Designing a minibinder for an Alteromonadaceae DUF4180 domain-containing protein

The binder covers a patch of the target made of one helix face and the loops beside it, a surface that mixes aromatic and aliphatic side chains with polar and charged ones. The target is a DUF4180 domain-containing protein from Alteromonadaceae, possibly just one domain of it, and the binder is a helical minibinder of 74 residues.

Target sequence: MLKRLFSLFKPVPVPIIIVGTDYLSFQLGSSLTARQRYVVRFFINQAPWHHKTIMLGAELRYENELLALVKRHNIKAVCCVLESDYLHYQTHFQEALAMHQCQLLFCKEDADSLDLLH

Starting binder sequence: SEEEKRKILEKAKTAKDFIKAGMASKKDLEKIAKDMKEVIESLSEENLSEEEKDALPEIKIYYDAVKKRLEEMQ

Structure prediction before any mutation:
Amino acid sequence: MLKRLFSLFKPVPVPIIIVGTDYLSFQLGSSLTARQRYVVRFFINQAPWHHKTIMLGAELRYENELLALVKRHNIKAVCCVLESDYLHYQTHFQEALAMHQCQLLFCKEDADSLDLLH
Amino acid sequence: SEEEKRKILEKAKTAKDFIKAGMASKKDLEKIAKDMKEVIESLSEENLSEEEKDALPEIKIYYDAVKKRLEEMQ
């Protein structure tokens, strides 16, 4: 009885976006899904033949939709696994993401990089 | 350690799931092959659980398939 009541008060997962659909991006998304602290709402992929398909329960969307998705879905982090993607997003999006209380993160190795979310 | 063993099996499952998604590039397959080789080497040590013994043959099959695919892409 008491255990079922505590289950009803679990925190709502923090919504995030992952940049890329390569193996490393998939590994990050799979690890985060297994932990259930976070929910991957979208992956960013520029390939039109993959647009709006589903990966790990999340839709694939274009980069040009990023800020609208962040605002509409209250995304709290945009996560890059490749340094080149991180630098690109840092240059083009970091200020706008910060204005929407969304962090840009470089998740080099694994999901433990998200421990920096406060 | 128990947590390290769990992570090893999860790594193999993640690699298999990604292969099934059909989006793996040559560079992705190279990293998958490395990960699967590490898993196989880790599971070839003594004192395997029954779950590890059951999983190892399938992991080897996927590893061999990935290596064959990489050879075809050269």
């Amino acid at each position: 009885m008491l255990k079922r009541l505590f289950s009803l008060f679990k925190p709502v997962p923090v919504p995030i976006i992952i940049v890329g659909t390569d193996y490393l991006s998939f590994q990050l998304g799979s690890s985060l899904t297994a932990r259930q602290r976070y929910v991957v709402r979208f992956f960013i992929n520029q390939a039109p033949w993959h647009h709006k398909t589903i990966m790990l329960g999340a839709e694939l969307r274009y980069e040009n939709e990023l800020l609208a998705l962040v605002k509409r879905h209250n995304i709290k982090a945009v996560c890059c696994v490749l340094e080149s993607d991180y630098l690109h997003y840092q240059t083009h999006f970091q200020e706008a993401l910060a204005m929407h209380q969304c962090q840009l993160l470089f998740c080099k190795e694994d999901a433990d990089s998200l421990d920096l979310l406060h | 350690s128990e947590e390290e063993k769990r992570k090893i099996l999860e790594k193999a499952k993640t690699a298999k799931d990604f292969i099934k998604a059909g989006m793996a590039s040559k560079k992705d397959l190279e990293k998958i092959a490395k990960d699967m080789k590490e898993v196989i080497e880790s599971l070839s040590e003594e004192n395997l659980s029954e779950e590890e013994k059951d999983a190892l043959p399938e992991i080897k099959i996927y590893y061999d398939a990935v290596k064959k695919r990489l050879e075809e892409m050269q």

The target's helix presents Y23, L24, F26, Q27 and S30, while its loops supply residues such as T21, D22, H50 and M55. The binder meets them with its first two helices and the loop in between. Every structure and outcome here reflects a computer prediction of the interface, not a laboratory result. Each step is compared with the parent sequence, meaning the best design so far, and all substitutions are in the binder.

1. How is predicted binding affected by F18→D + D28→G? Very negatively, and the complex no longer settles into a reliable arrangement. In the parent, the binder's F18 lies against the target's D22, Y23 and F26, while its D28 hydrogen-bonds to the backbone of target Y23. Aspartate replaces a ring with a negative charge near the acidic target D22, and glycine removes a side chain and tends to loosen a helix. Either could be responsible.

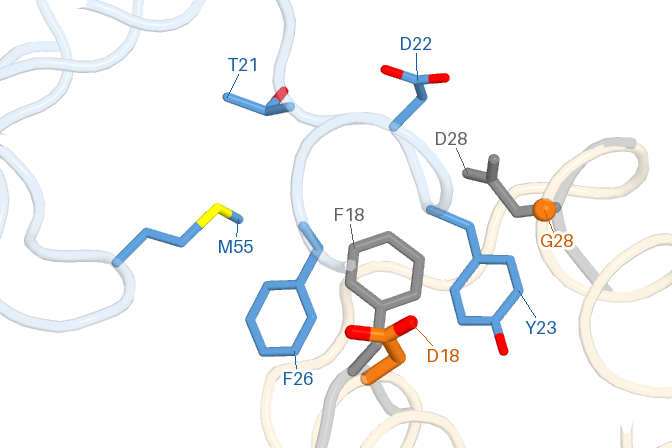
F18→D + D28→G laid onto the parent's pose near target D22, Y23 and F26, with old side chains gray, new ones orange and target residues blue. Each close-up shows one of several predicted models, with close polar atoms joined by dashes; only those that persist from model to model count as bonds in the text.

2. What does I8→L + F18→Y do to binding? It is predicted to strengthen it. Binder position 8 has no consistent contact with the target as either residue. Tyrosine at 18 keeps the ring against the target's D22, Y23 and F26, and now also touches target T21 and hydrogen-bonds to its backbone. The added hydroxyl is a plausible source of the gain, though neither substitution is tried alone. Both enter the parent sequence.

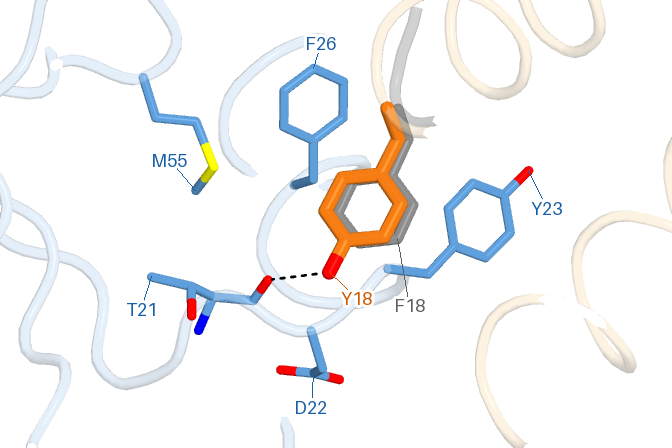
F18→Y with target T21, D22, Y23 and F26.

3. What happens to binding of the target when the binder carries M23→K + E52→Q? Modelled binding deteriorates sharply. The binder's loop residue M23 rests on the target's T21, H50 and L60 in this parent, whereas lysine retains only H50. A charged tip may be a poor replacement for methionine in that setting. Binder position 52, in the third helix, stays clear of the target, but an indirect effect cannot be excluded.

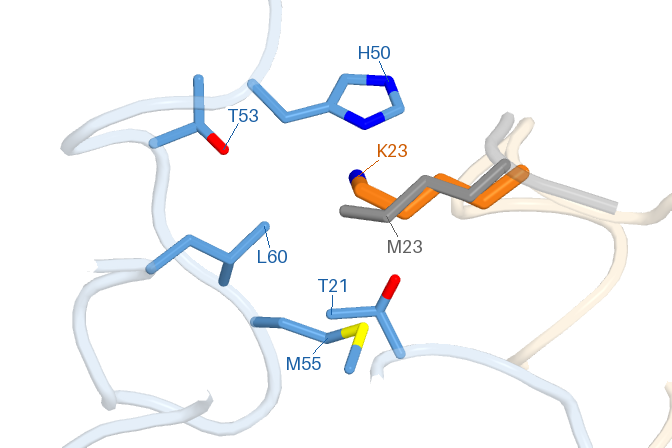
M23→K with target T21, H50 and L60.

4. Does T14→Y give this binder better affinity than the parent sequence has? No, predicted affinity is much poorer, and no dependable binding mode emerges. The binder's T14, in the first helix, fits against the target's F26 and Q27 and hydrogen-bonds to its S30. With the two helices this close, there is probably no room for a large ring.

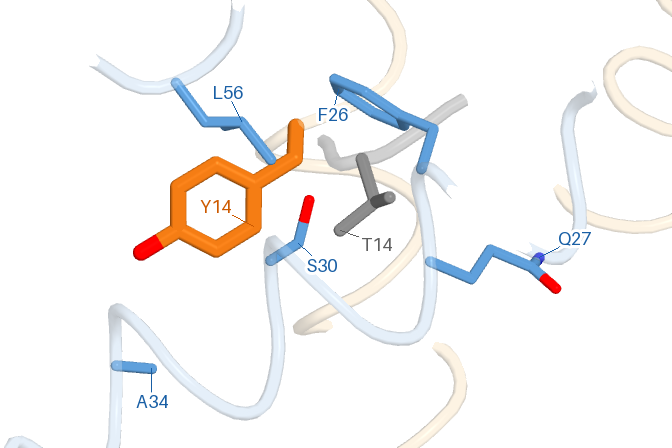
T14→Y with target F26, Q27 and S30.

5. If we make D17→H + M23→I, do we lose affinity? Yes, computed affinity falls steeply. At binder position 17, histidine touches the target's F26 just as aspartate does. Isoleucine in the binder's loop keeps target H50 but gives up T21 and L60, as lysine does in step 3. The shorter, branched side chain may lack methionine's reach, although the histidine could share the blame.

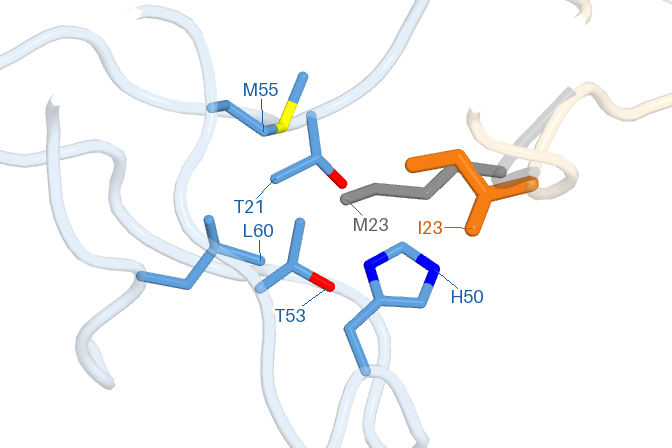
M23→I with target T21, H50 and L60.

6. Does D35→E strengthen how the binder holds onto the target? No, predicted binding gets far weaker. From the second helix, the binder's D35 hydrogen-bonds to both Y23 and Q27 of the target. Glutamate keeps the bond to Y23 but misses Q27, and binder D28 also stops resting on target D22. The charge is unchanged, so the extra methylene probably pushes the carboxylate past the spot where it can serve both partners.

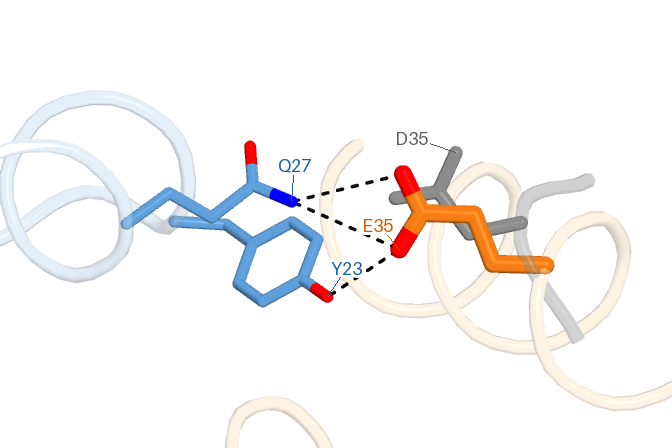
D35→E with target Y23 and Q27.

7. How is binding affected by D17→Y + Y18→H? Very negatively in the prediction, which cannot place the binder with confidence. The parent's D17 and Y18 both touch target F26, and Y18 also reaches the backbone of target T21. Histidine is smaller and more polar than tyrosine and probably cannot span that site, while a new ring at 17 might crowd it. The two effects cannot be separated here.

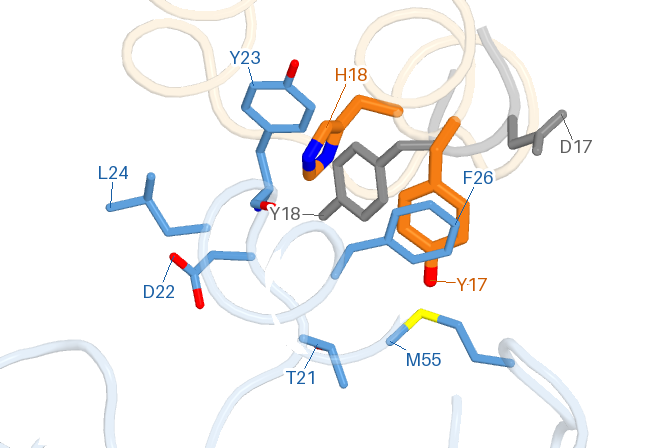
D17→Y + Y18→H laid onto the parent's pose near target T21, D22, Y23 and F26.

8. What does A21→M do to binding? It strengthens predicted binding. The binder's A21, toward the end of the first helix, makes no lasting contact, but methionine extends to the target's F26 and M55. A long, flexible, nonpolar chain seems to fill unused space between these hydrophobic residues. The binder's loop also adjusts, with M23 gaining a backbone hydrogen bond to target H50 and contact with target K52. The parent sequence now includes M21.

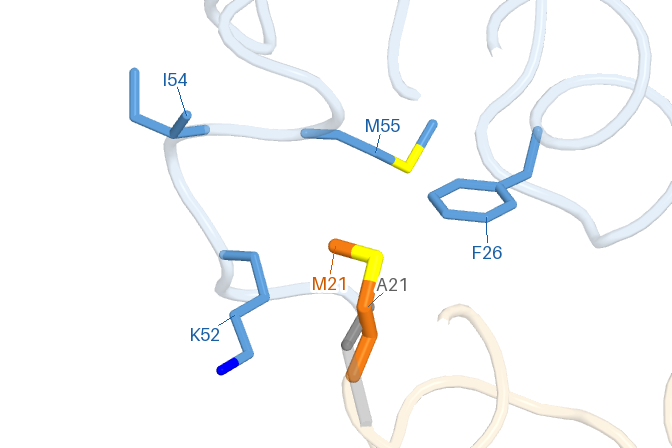
A21→M with target F26, K52, I54 and M55.

9. What happens to binding when the binder carries A15→Y? It is expected to deteriorate greatly, and the binder has no well-defined position on the target. The binder's A15 sits against the ring of target Y23, which binder D28, K31, I32 and D35 also surround. Alanine's methyl group probably leaves just the space that this ring needs, and another tyrosine would compete for it.

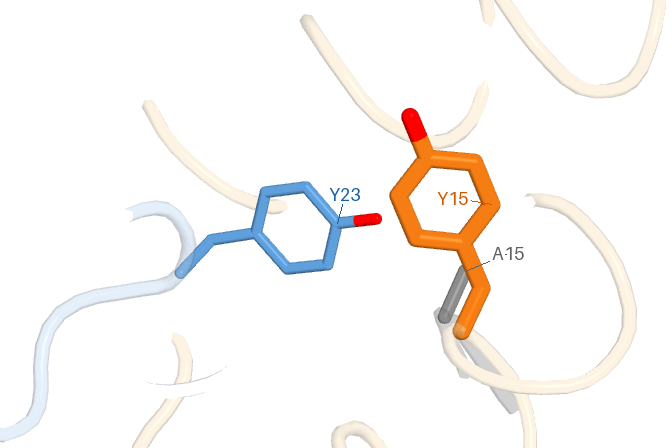
A15→Y with target Y23.

10. Does T14→A + M23→R give better affinity than the parent sequence has? No, predicted affinity is about equal. Alanine at binder position 14 loses the hydrogen bond to target S30 and only grazes the target helix. Arginine at 23 trades the target's H50 and K52 for its W49. Elsewhere, binder K7 gains a salt bridge to target D110, while like charges draw close: binder E3 to target D112, and binder R6 to target R35. Gains and losses may cancel, and the parent is retained.

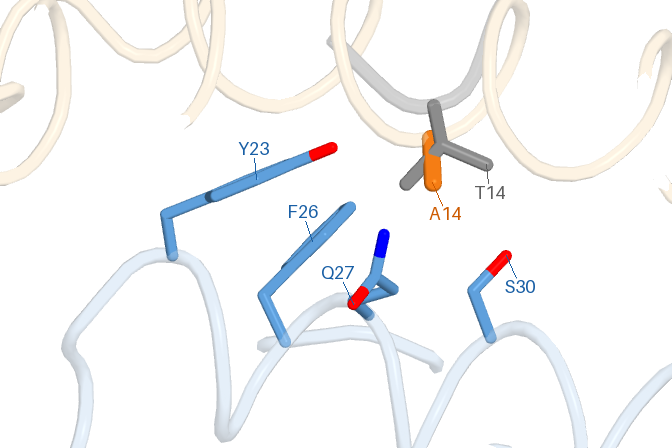
T14→A with target Y23, F26, Q27 and S30.

11. If we make M21→G + D28→T, do we lose affinity? Yes, the prediction shows a large loss and no trustworthy docking arrangement. Glycine removes the binder side chain that reaches the target's F26 and M55. Threonine replaces binder D28, which lies near the like charge of target D22 but also hydrogen-bonds to the backbone of target Y23. As in step 1, relieving that repulsion brings no visible benefit, though a second substitution again clouds the cause.

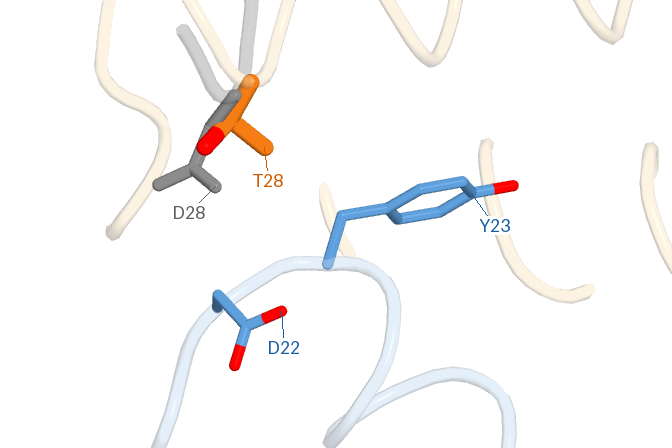
D28→T with target D22 and Y23.

12. Does A15→V + M23→H strengthen the binder's hold? No, modelled binding gets much weaker, and the binder's placement becomes uncertain. Valine adds branched bulk where binder A15 meets target Y23, and histidine puts a rigid ring in the binder loop beside the target's H50 and K52. Crowding at position 15 would agree with step 9, but the histidine may contribute too.

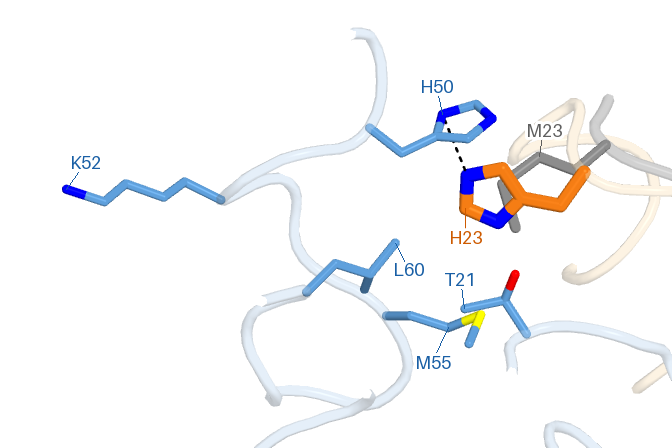
M23→H with target T21, H50, K52 and M55.

13. How is predicted binding affected by Y18→R? Very negatively, with no convincing bound structure. The binder's Y18 lays its ring against the target's D22, Y23 and F26 and bonds to the backbone of target T21. Arginine might seem a good partner for target D22, but it lacks that broad nonpolar ring. Together with steps 1, 2 and 7, this suggests that the site prefers a phenyl ring to a charged or smaller polar group.

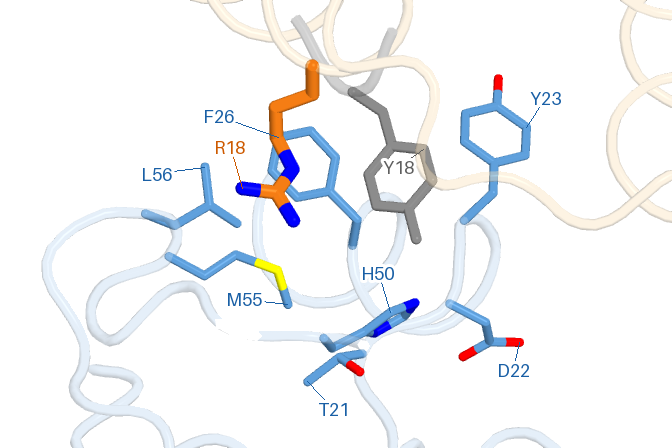
Y18→R laid onto the parent's pose near target T21, D22, Y23 and F26.

14. What does E10→L do to binding? Nothing notable; computed binding holds steady. The binder's E10 has no regular partner on the target, and leucine merely brushes its S30, S31 and A34. Binder T14 settles closer to target S30, while binder M23 exchanges its hydrogen bond to target H50 and its contact with K52 for target M55. The leucine is probably too peripheral to bury much surface, and it is not kept.

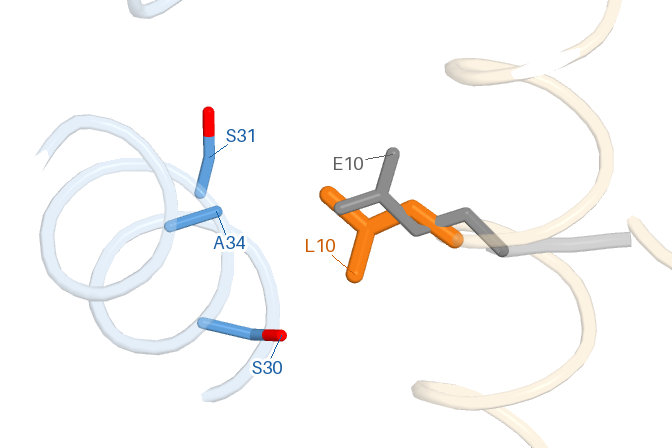
E10→L with target S30, S31 and A34.

15. What happens to binding when the binder carries K11→D? Predicted binding deteriorates, though less drastically than in the other losses. The binder's K11 hardly touches target Y23, while D11 forms a backbone hydrogen bond with it. However, binder M21 loses target F26, and binder M23 shifts toward the target's T21 and M55, giving up K52 and the bond to H50. The new bond may not repay the lost packing, and the contacts do not show why the shift occurs.

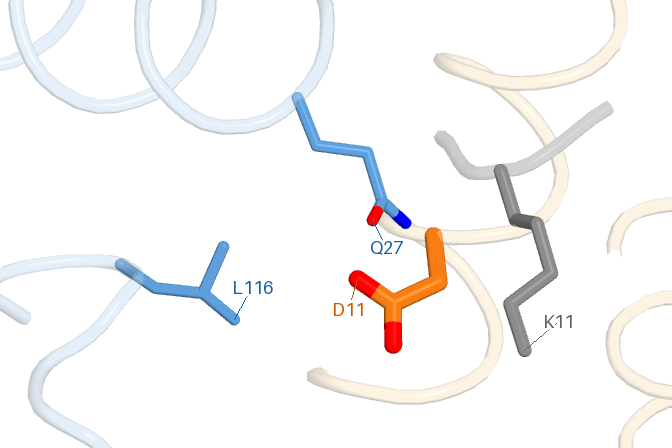
K11→D with target Q27 and L116.

16. Does M23→L give better affinity than the parent sequence has? No, about equal affinity is predicted. Leucine in the binder's loop still rests against the target's H50 and K52, although the backbone hydrogen bond to H50 disappears. That bond seems dispensable, and a nonpolar side chain of similar size appears to be enough here. The parent keeps its methionine.

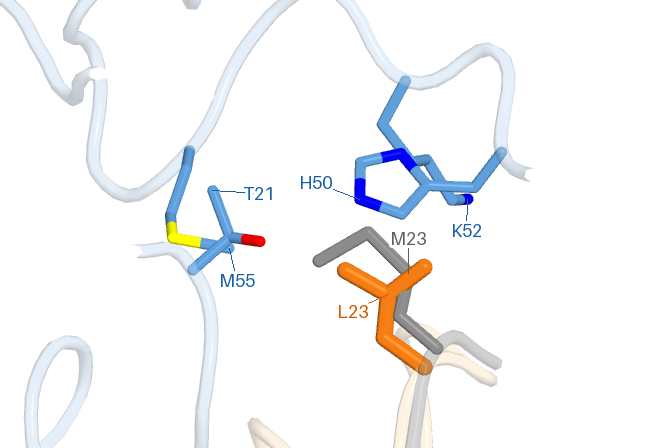
M23→L with target T21, H50, K52 and M55.

The best design overall comes from step 8 and carries I8→L + F18→Y + A21→M. It is predicted to bind far better than the starting design, with a confidently modelled interface.

Final binder sequence: SEEEKRKLLEKAKTAKDYIKMGMASKKDLEKIAKDMKEVIESLSEENLSEEEKDALPEIKIYYDAVKKRLEEMQ

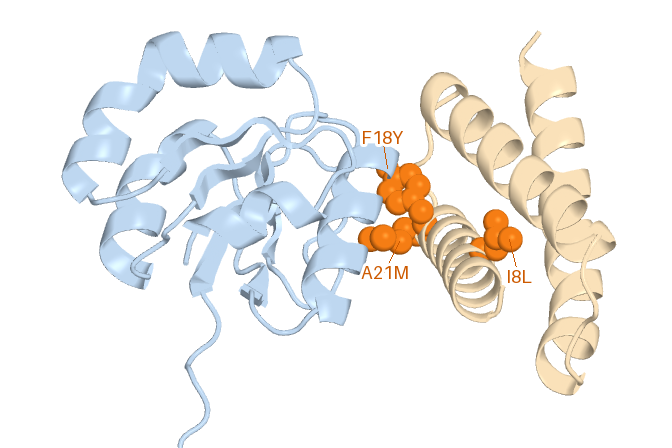
The whole final complex, with the target pale blue, the binder pale orange and the side chains that differ from the start as orange spheres.

The predictions favor a binder that encloses the target's Y23 and covers its F26 with nonpolar side chains. At binder position 18 they favor an aromatic ring, with tyrosine also able to reach the backbone of target T21. At 21 they favor methionine, long enough to meet the target's F26 and M55. Around target Y23, the best design has a small alanine at 15, packing from K31 and I32, and aspartates at 28 and 35, the latter also bonding to target Q27. Position 14 appears to need a small residue. Methionine or leucine suits loop position 23, and arginine is tolerated there alongside T14→A.

The predictions argue against bulk at binder positions 14 and 15, charge at 18, aspartate at 11 and even the slightly longer glutamate at 35. Replacing binder D17 or D28 also fares badly, though only in combination with other substitutions. On this surface, the modelled gains come with filling nearby space while preserving the close fit around the target's aromatic rings.